Target, a bacterial S-adenosyl-L-methionine hydroxide adenosyltransferase C-terminal domain-containing protein: MHWSSVREAHGAVAGTVLHVDRFGNLVTSIRAEAFESFGAVSVRLAGRALPFVGTYGDLTPGQAGALVGGSGRLEIAVREGSAAARLRARRGTPVVVSRSSPVRRVRRRP

Starting binder, a nanobody: QVQLVESGGGSVQAGGSLRLSCAASGYTYSISAIAWFRQAPGKGDERVAVISRYSGSTNYADSVKGRFTISQDNAKNTVYLQMNSLKPEDTALYYCASRLFGPTGAGFSNWGQGTQVTVSS

A model of the two together, with the target as the first chain:
Amino acid sequence: MHWSSVREAHGAVAGTVLHVDRFGNLVTSIRAEAFESFGAVSVRLAGRALPFVGTYGDLTPGQAGALVGGSGRLEIAVREGSAAARLRARRGTPVVVSRSSPVRRVRRRP
Amino acid sequence: QVQLVESGGGSVQAGGSLRLSCAASGYTYSISAIAWFRQAPGKGDERVAVISRYSGSTNYADSVKGRFTISQDNAKNTVYLQMNSLKPEDTALYYCASRLFGPTGAGFSNWGQGTQVTVSS
């Protein structure tokens, strides 16, 4: 298990869920300093897109989202619920933070 | 929300020193950087110093390099500006602003009211 693994590339940082805290939030391996210069960011948990929010209160009840928490890491929470339970996520679940507009043109083949 | 309150301004003779404080409250984990700005009479705003909350990286305006030092105590949610070798041209209203993580691009917001620094010859 790669509980502390983090991959960094231009415009993206990949990591995993390290543990579930006592509030049911997912604490990830991705430290805030790894993406604090990105400006606007997008987050995917096991490929699922999540909104990035400034505070827990920016979520509506039952809504999942990503934020920076007291751990100094990217965390994933569900307002008025458990992120681990709602998202069926656990230690080792992959997570990626990307700049909001890092889409490169990709050549397609017919 | 994040709120910022400045303190530590005052009057000092040229060559003197002052230390400003910027106390943050609210959901401070969302702060990605704190910056000190100043506005002198008849001039626009100047960004004086920036500190990144999590990396600790700093950046300074050329006009203050070697004289001013920005630092932080994250346990107290406070950012400091140590101002040494003060000059009359450093006279200004000093205020802090925060840059937050979020879904939009990075800009400084949540400006405090400021603290006046006056340097006499």

Residues are numbered sequentially along each chain, not by an antibody scheme. All structures and binding effects here are computed, not measured.

The site combines the target's helical Ala32, Glu33 and Phe35 with nearby loops and strands. The binder's CDR1 lays Tyr27, Tyr29 and Ser30 over target Gly54, Thr55, Gly69 and Gly70. In CDR2, Tyr54 rests against target Ala32, Glu33, Glu36 and Val68, and Ser55 hydrogen-bonds to Glu36. From CDR3, Phe101 meets target Ala32, Phe35, Glu36, Phe52 and Val68. Each step mutates the best design so far, and mutations are carried forward only where stated.

Following S52R + S55Q, the target is predicted to be bound about as well as by the starting design. In CDR2, Arg52 only grazes target Glu36, as serine did. Gln55 keeps a backbone hydrogen bond to Glu36 but trades its other bond there for one to the backbone of target Glu33, apparently an even exchange.

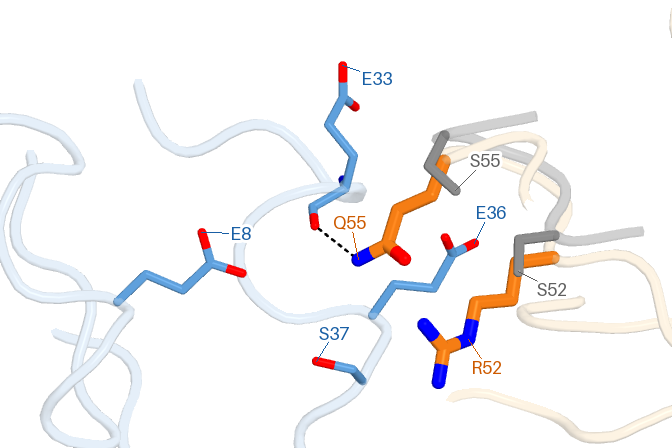
S52R + S55Q near target Glu33, Glu36 and Ser37, with old side chains gray, new ones orange and target residues blue. These views use one predicted model apiece and draw its polar contacts as dashes; only those that persist from model to model count as bonds in the text.

S52G + S55F + F101S is expected to weaken binding greatly, and no reliable pose emerges. Binder position 55 loses its hydroxyl, and Ser101 cannot fill the largely hydrophobic patch that phenylalanine covered. Either loss could be responsible.

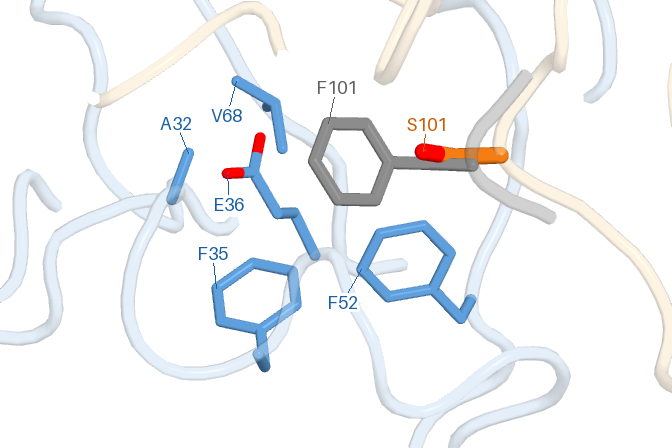
F101S, overlaid on the earlier pose, with target Phe35, Phe52 and Val68.

If Y27F + S32N + S55G + P103D is tested, it should come out far behind the best design so far. The model cannot place it with confidence. The binder gives up the hydroxyls of Tyr27 and Ser55, residues that bonded to the target's Val68 backbone and Glu36, while Asp103 puts a charge where proline brushed target Phe52.

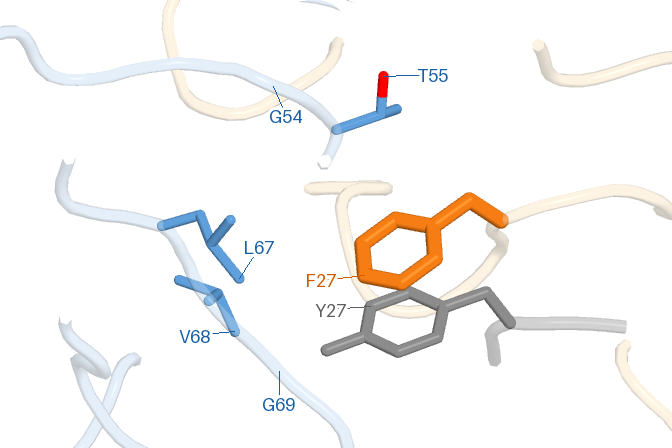
Y27F beside target Gly54, Thr55 and Val68.

If the binder is given S30Y + G102K, it will likely bind much worse, with no dependable pose. Its Ser30 lay against target Gly54, and its Gly102 skimmed target Gly39 to Val41 and Phe52. Both replacements are much larger, so crowding is plausible.

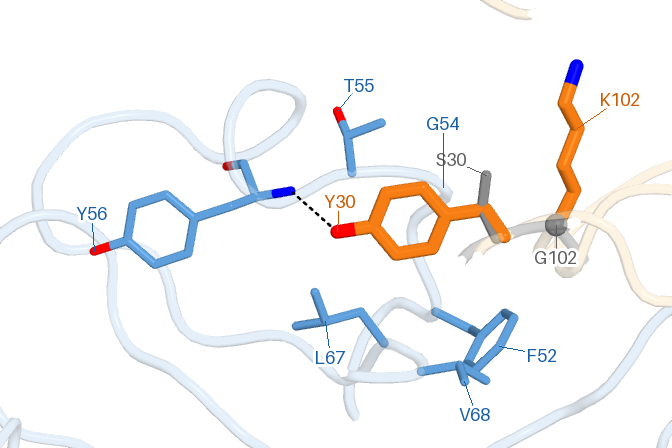
S30Y + G102K near target Phe52, Gly54 and Thr55.

With Y29R + G105T, predicted binding falls far below that of the best design so far, and the pose is uncertain. The binder's Tyr29 covered target Gly69 and Gly70, whose exposed backbone may suit a ring better than a flexible, charged chain. Thr105 may also constrain CDR3 where glycine brushed target Ala40.

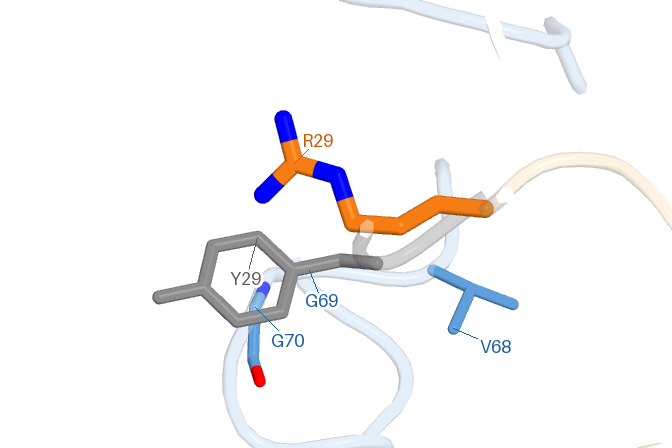
Y29R beside target Val68, Gly69 and Gly70.

Y29D + S32D + S55Y + A106P is expected to weaken binding sharply, leaving no trustworthy pose. The binder loses the ring at 29 and the serine at 55, while Asp32 brings negative charge toward target Glu36. Pro106 stiffens CDR3 near target Gly39. The effects cannot be separated.

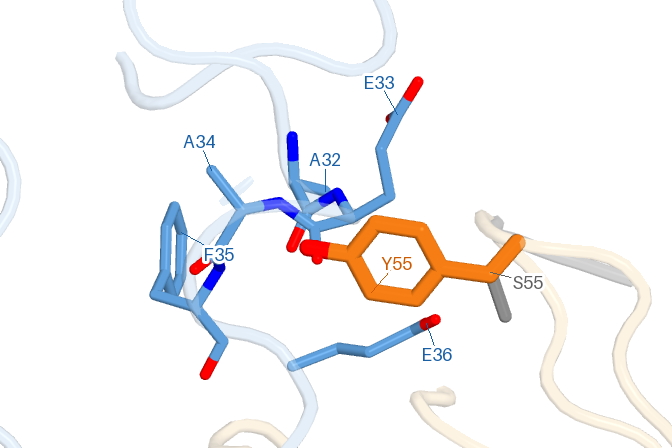
S55Y, overlaid on the earlier pose, near target Glu33 and Glu36.

S32N + S52R + S109D should come out ahead of the best design so far. Both Ser32 and Ser52 of the binder barely reached target Glu36. Now Asn32 hydrogen-bonds to its backbone and Arg52 packs against it, although Tyr54 loses its backbone bond there. Asp109 grazes target Arg107, and the binder's Tyr27, Tyr95 and Trp111 gain contacts with target Leu67, Arg109 and Arg108, respectively. Fuller engagement of Glu36 may contribute, and all three mutations are carried forward.

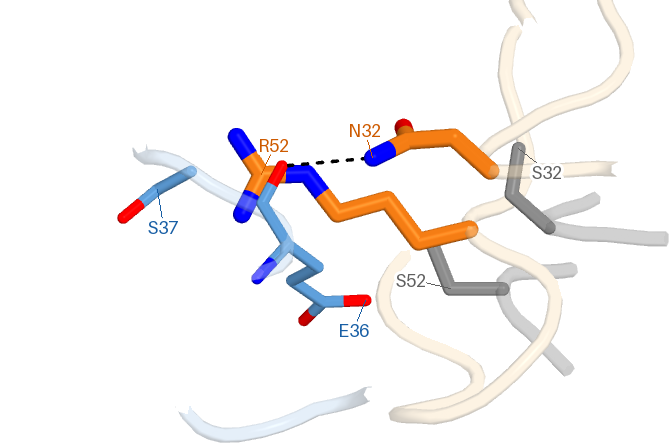
S32N + S52R beside target Glu36 and Ser37.

Given Y29Q + N32K + D109F, the binder will likely bind much worse. Its Gln29 covers target Gly70 but no longer Gly69, and Lys32 bonds to the backbone of target Phe38 instead of Glu36. Phe109 finds no steady partner, and the contacts with the target's arginine-rich tail disappear.

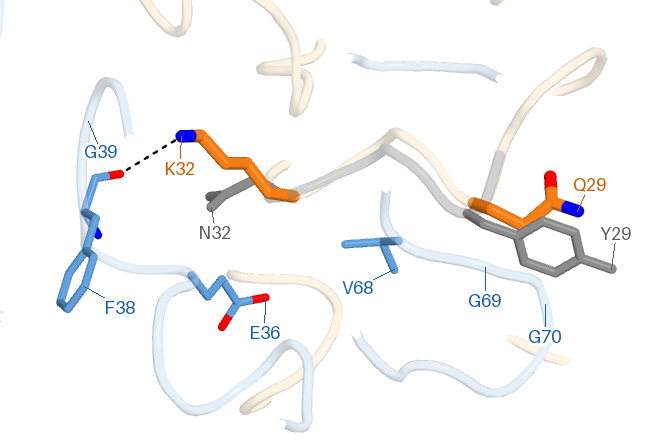
Y29Q + N32K near target Glu36, Phe38, Gly69 and Gly70.

Following S55Y + T104Y, the target is predicted to be bound far more weakly than by the best design so far. The binder's Tyr55 leans on target Glu33 instead of bonding to Glu36, and Asn32 loses its bond too. Tyr104 only brushes the target's tail, where threonine brushed Ala40. The two lost hydrogen bonds may explain the decline.

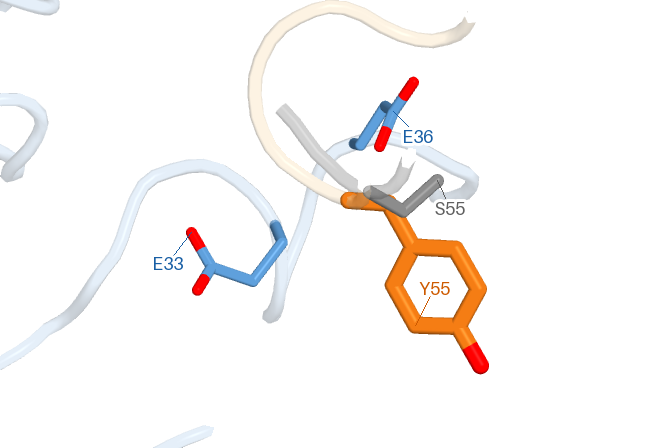
S55Y beside target Glu33 and Glu36.

Y54Q + G107F + D109E is expected to weaken binding severely, and no convincing pose is found. The binder's Tyr54 spanned target Ala32, Glu33, Val68 and Gly72, whereas its residues 107 and 109 made little or no contact. The missing ring is the likeliest cause, though it is not isolated.

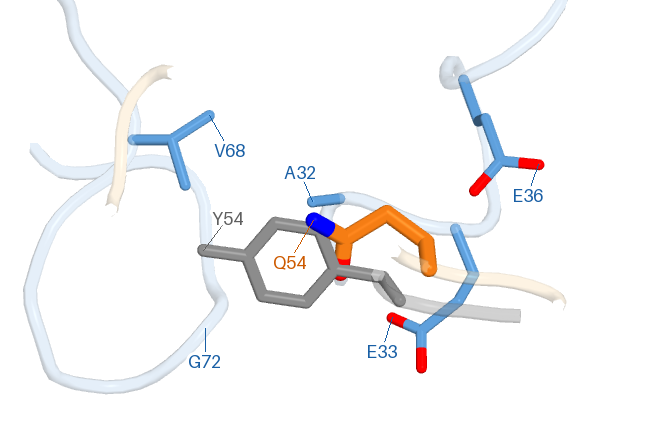
Y54Q among target Ala32, Glu33, Val68 and Gly72.

If Y29F + G102S + P103S + T104S is tested, it should outperform the best design so far. Phe29 still covers target Gly69 and Gly70, so that contact needs no hydroxyl. In CDR3, Ser102 packs against target Phe52 and Val53 where glycine made only glancing contacts, while Ser103 and Ser104 remain peripheral. The closer fit may help, and all four mutations are kept.

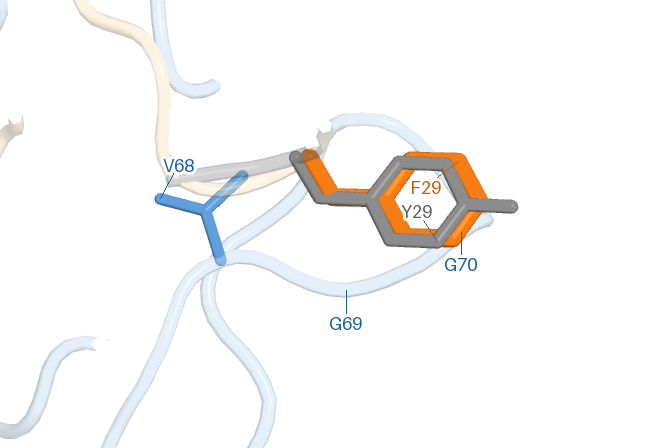
Y29F beside target Gly69 and Gly70.

With Y54T + S103R, the binder will likely bind much worse, and its placement is unreliable. Threonine is probably too short to replace the binder's Tyr54 across target Ala32 and Val68. Arg103 also adds bulk and charge where serine grazed target Ala40.

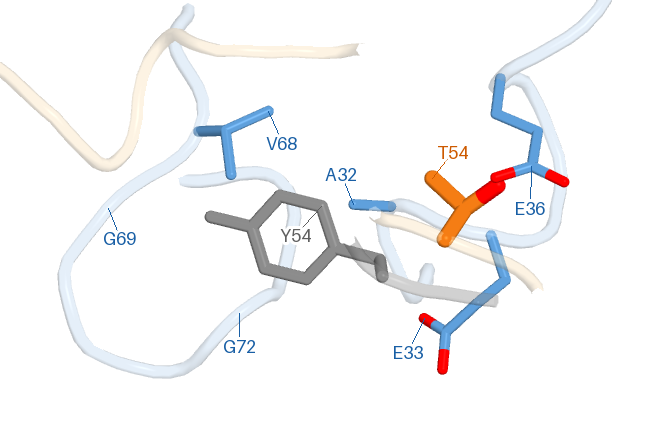
Y54T, overlaid on the earlier pose, near target Ala32, Glu33 and Val68.

Following F29I + R52N + F101L, predicted binding drops far below that of the best design so far, with no secure pose. Binder positions 29 and 101 stay hydrophobic but lose their rings, suggesting that shape matters as well. However, the arginine that packed and bonded against target Glu36 is also gone.

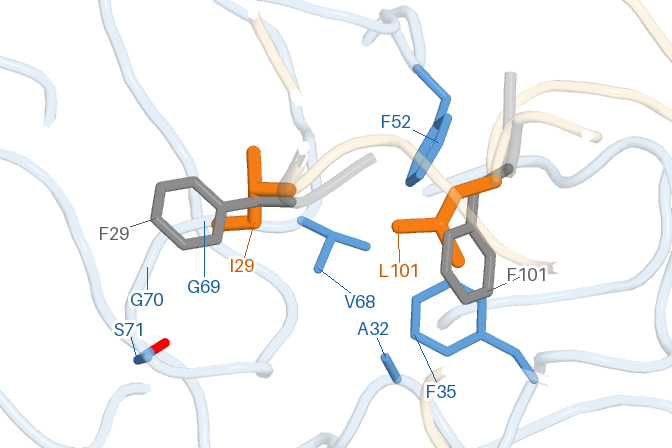
F29I + F101L, overlaid on the earlier pose, near target Phe35, Phe52, Gly69 and Gly70.

F29Y + N32R + R52S + S104D is expected to weaken binding greatly. Tyr29 retains the contacts with the target's glycines, and Arg32 bonds to the backbone of target Glu36 and Gly39. But Ser52 hardly reaches Glu36, Ser102 leaves target Phe52, and Asp104 makes only light contacts. The binder gains hydrogen bonds overall, so the contacts do not readily explain so large a fall.

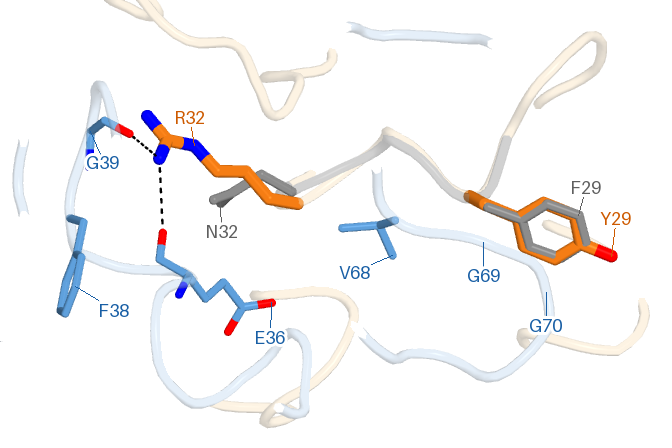
F29Y + N32R near target Glu36, Gly39, Gly69 and Gly70.

S57K + G107K should finish ahead of the best design so far. Neither binder position had a steady contact, and now Lys57 just reaches target Glu36 while Lys107 still has none. The pose shifts, however. The binder's Arg52 trades its bond to the Glu36 backbone for a salt bridge, and Ser102 leaves target Phe52 and Val53 to bond backbone-to-backbone with Val41. The benefit appears indirect, and both lysines are carried forward.

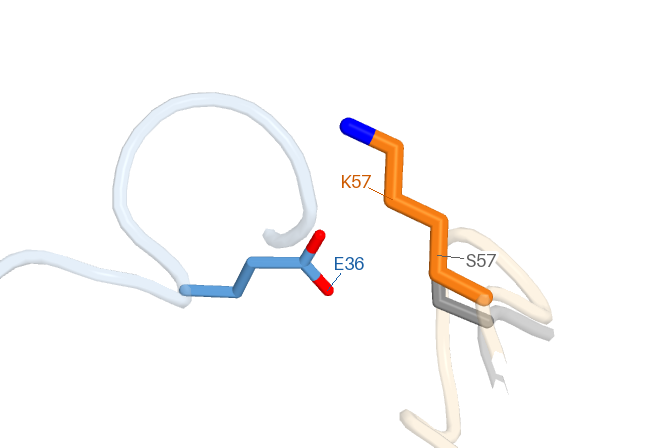
S57K beside target Glu36.

If the binder is given Y54P + K57N + S102D, it will likely bind much worse, with no credible pose. Proline removes the ring at binder position 54 and restricts the CDR2 backbone. A positive charge near target Glu36 is lost, and Asp102 may disturb the bond to target Val41.

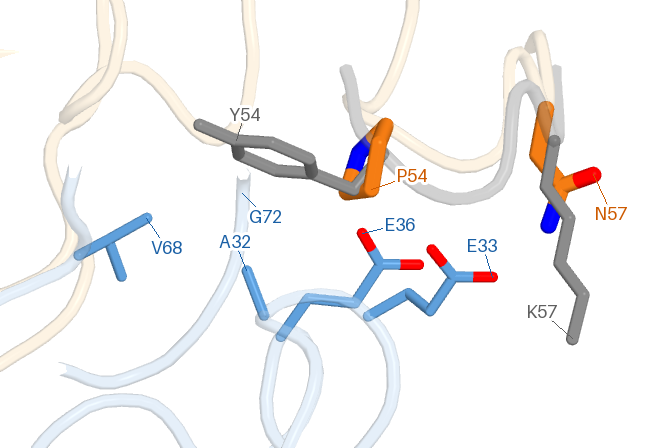
Y54P + K57N near target Ala32, Glu36 and Val68.

Following T28I + F29Y + R52G, the target is predicted to be bound about as well as by the best design so far, which stays unchanged. Binder position 28 still makes no steady contact, and Tyr29 covers the same target glycines. Gly52 forfeits the salt bridge to target Glu36, while Tyr54 regains its backbone bond there, perhaps in compensation. The salt bridge thus seems dispensable in this setting.

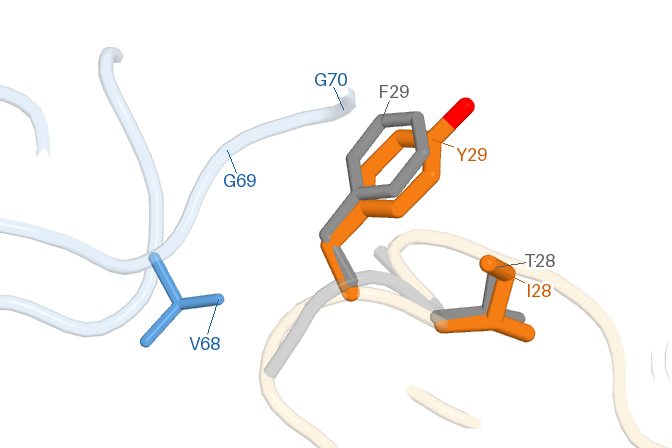
T28I + F29Y near target Val68, Gly69 and Gly70.

The overall best design carries Y29F + S32N + S52R + S57K + G102S + P103S + T104S + G107K + S109D. It has a confidently modelled interface and is predicted to bind far better than the start.

Final sequence: QVQLVESGGGSVQAGGSLRLSCAASGYTFSINAIAWFRQAPGKGDERVAVIRRYSGKTNYADSVKGRFTISQDNAKNTVYLQMNSLKPEDTALYYCASRLFSSSGAKFDNWGQGTQVTVSS

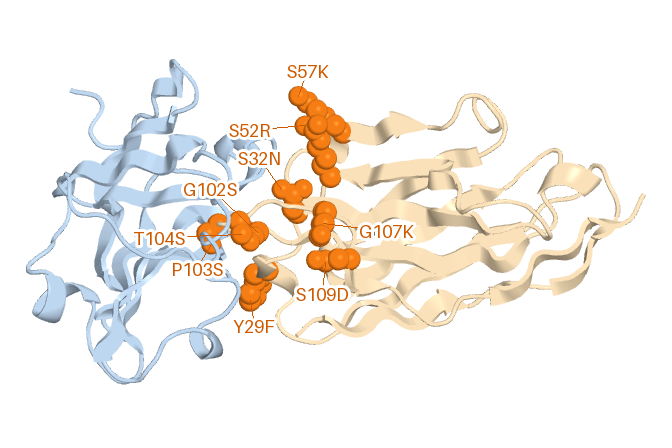
The final complex, with the target pale blue, the binder pale orange and side chains that differ from the start as orange spheres.

The predictions favor an aromatic core on the binder: Tyr27 against target Gly54 to Tyr56 and Leu67, phenylalanine or tyrosine at 29 over target Gly69 and Gly70, Tyr54 against target Ala32 and Val68, and Phe101 against target Phe35 and Phe52. Around target Glu36 they favor polar partners: Asn32 for its backbone, serine at 55, where glutamine also appears tolerated, and a helpful but apparently optional Arg52. Small residues suit binder positions 30 and 102 to 106, with Ser102 bonding to the backbone of target Val41.

They disfavor stripping those rings, placing an aromatic at binder position 55, putting acid near target Glu36, or crowding the small-residue positions. Because every mutation came with others, these preferences are inferred from combinations.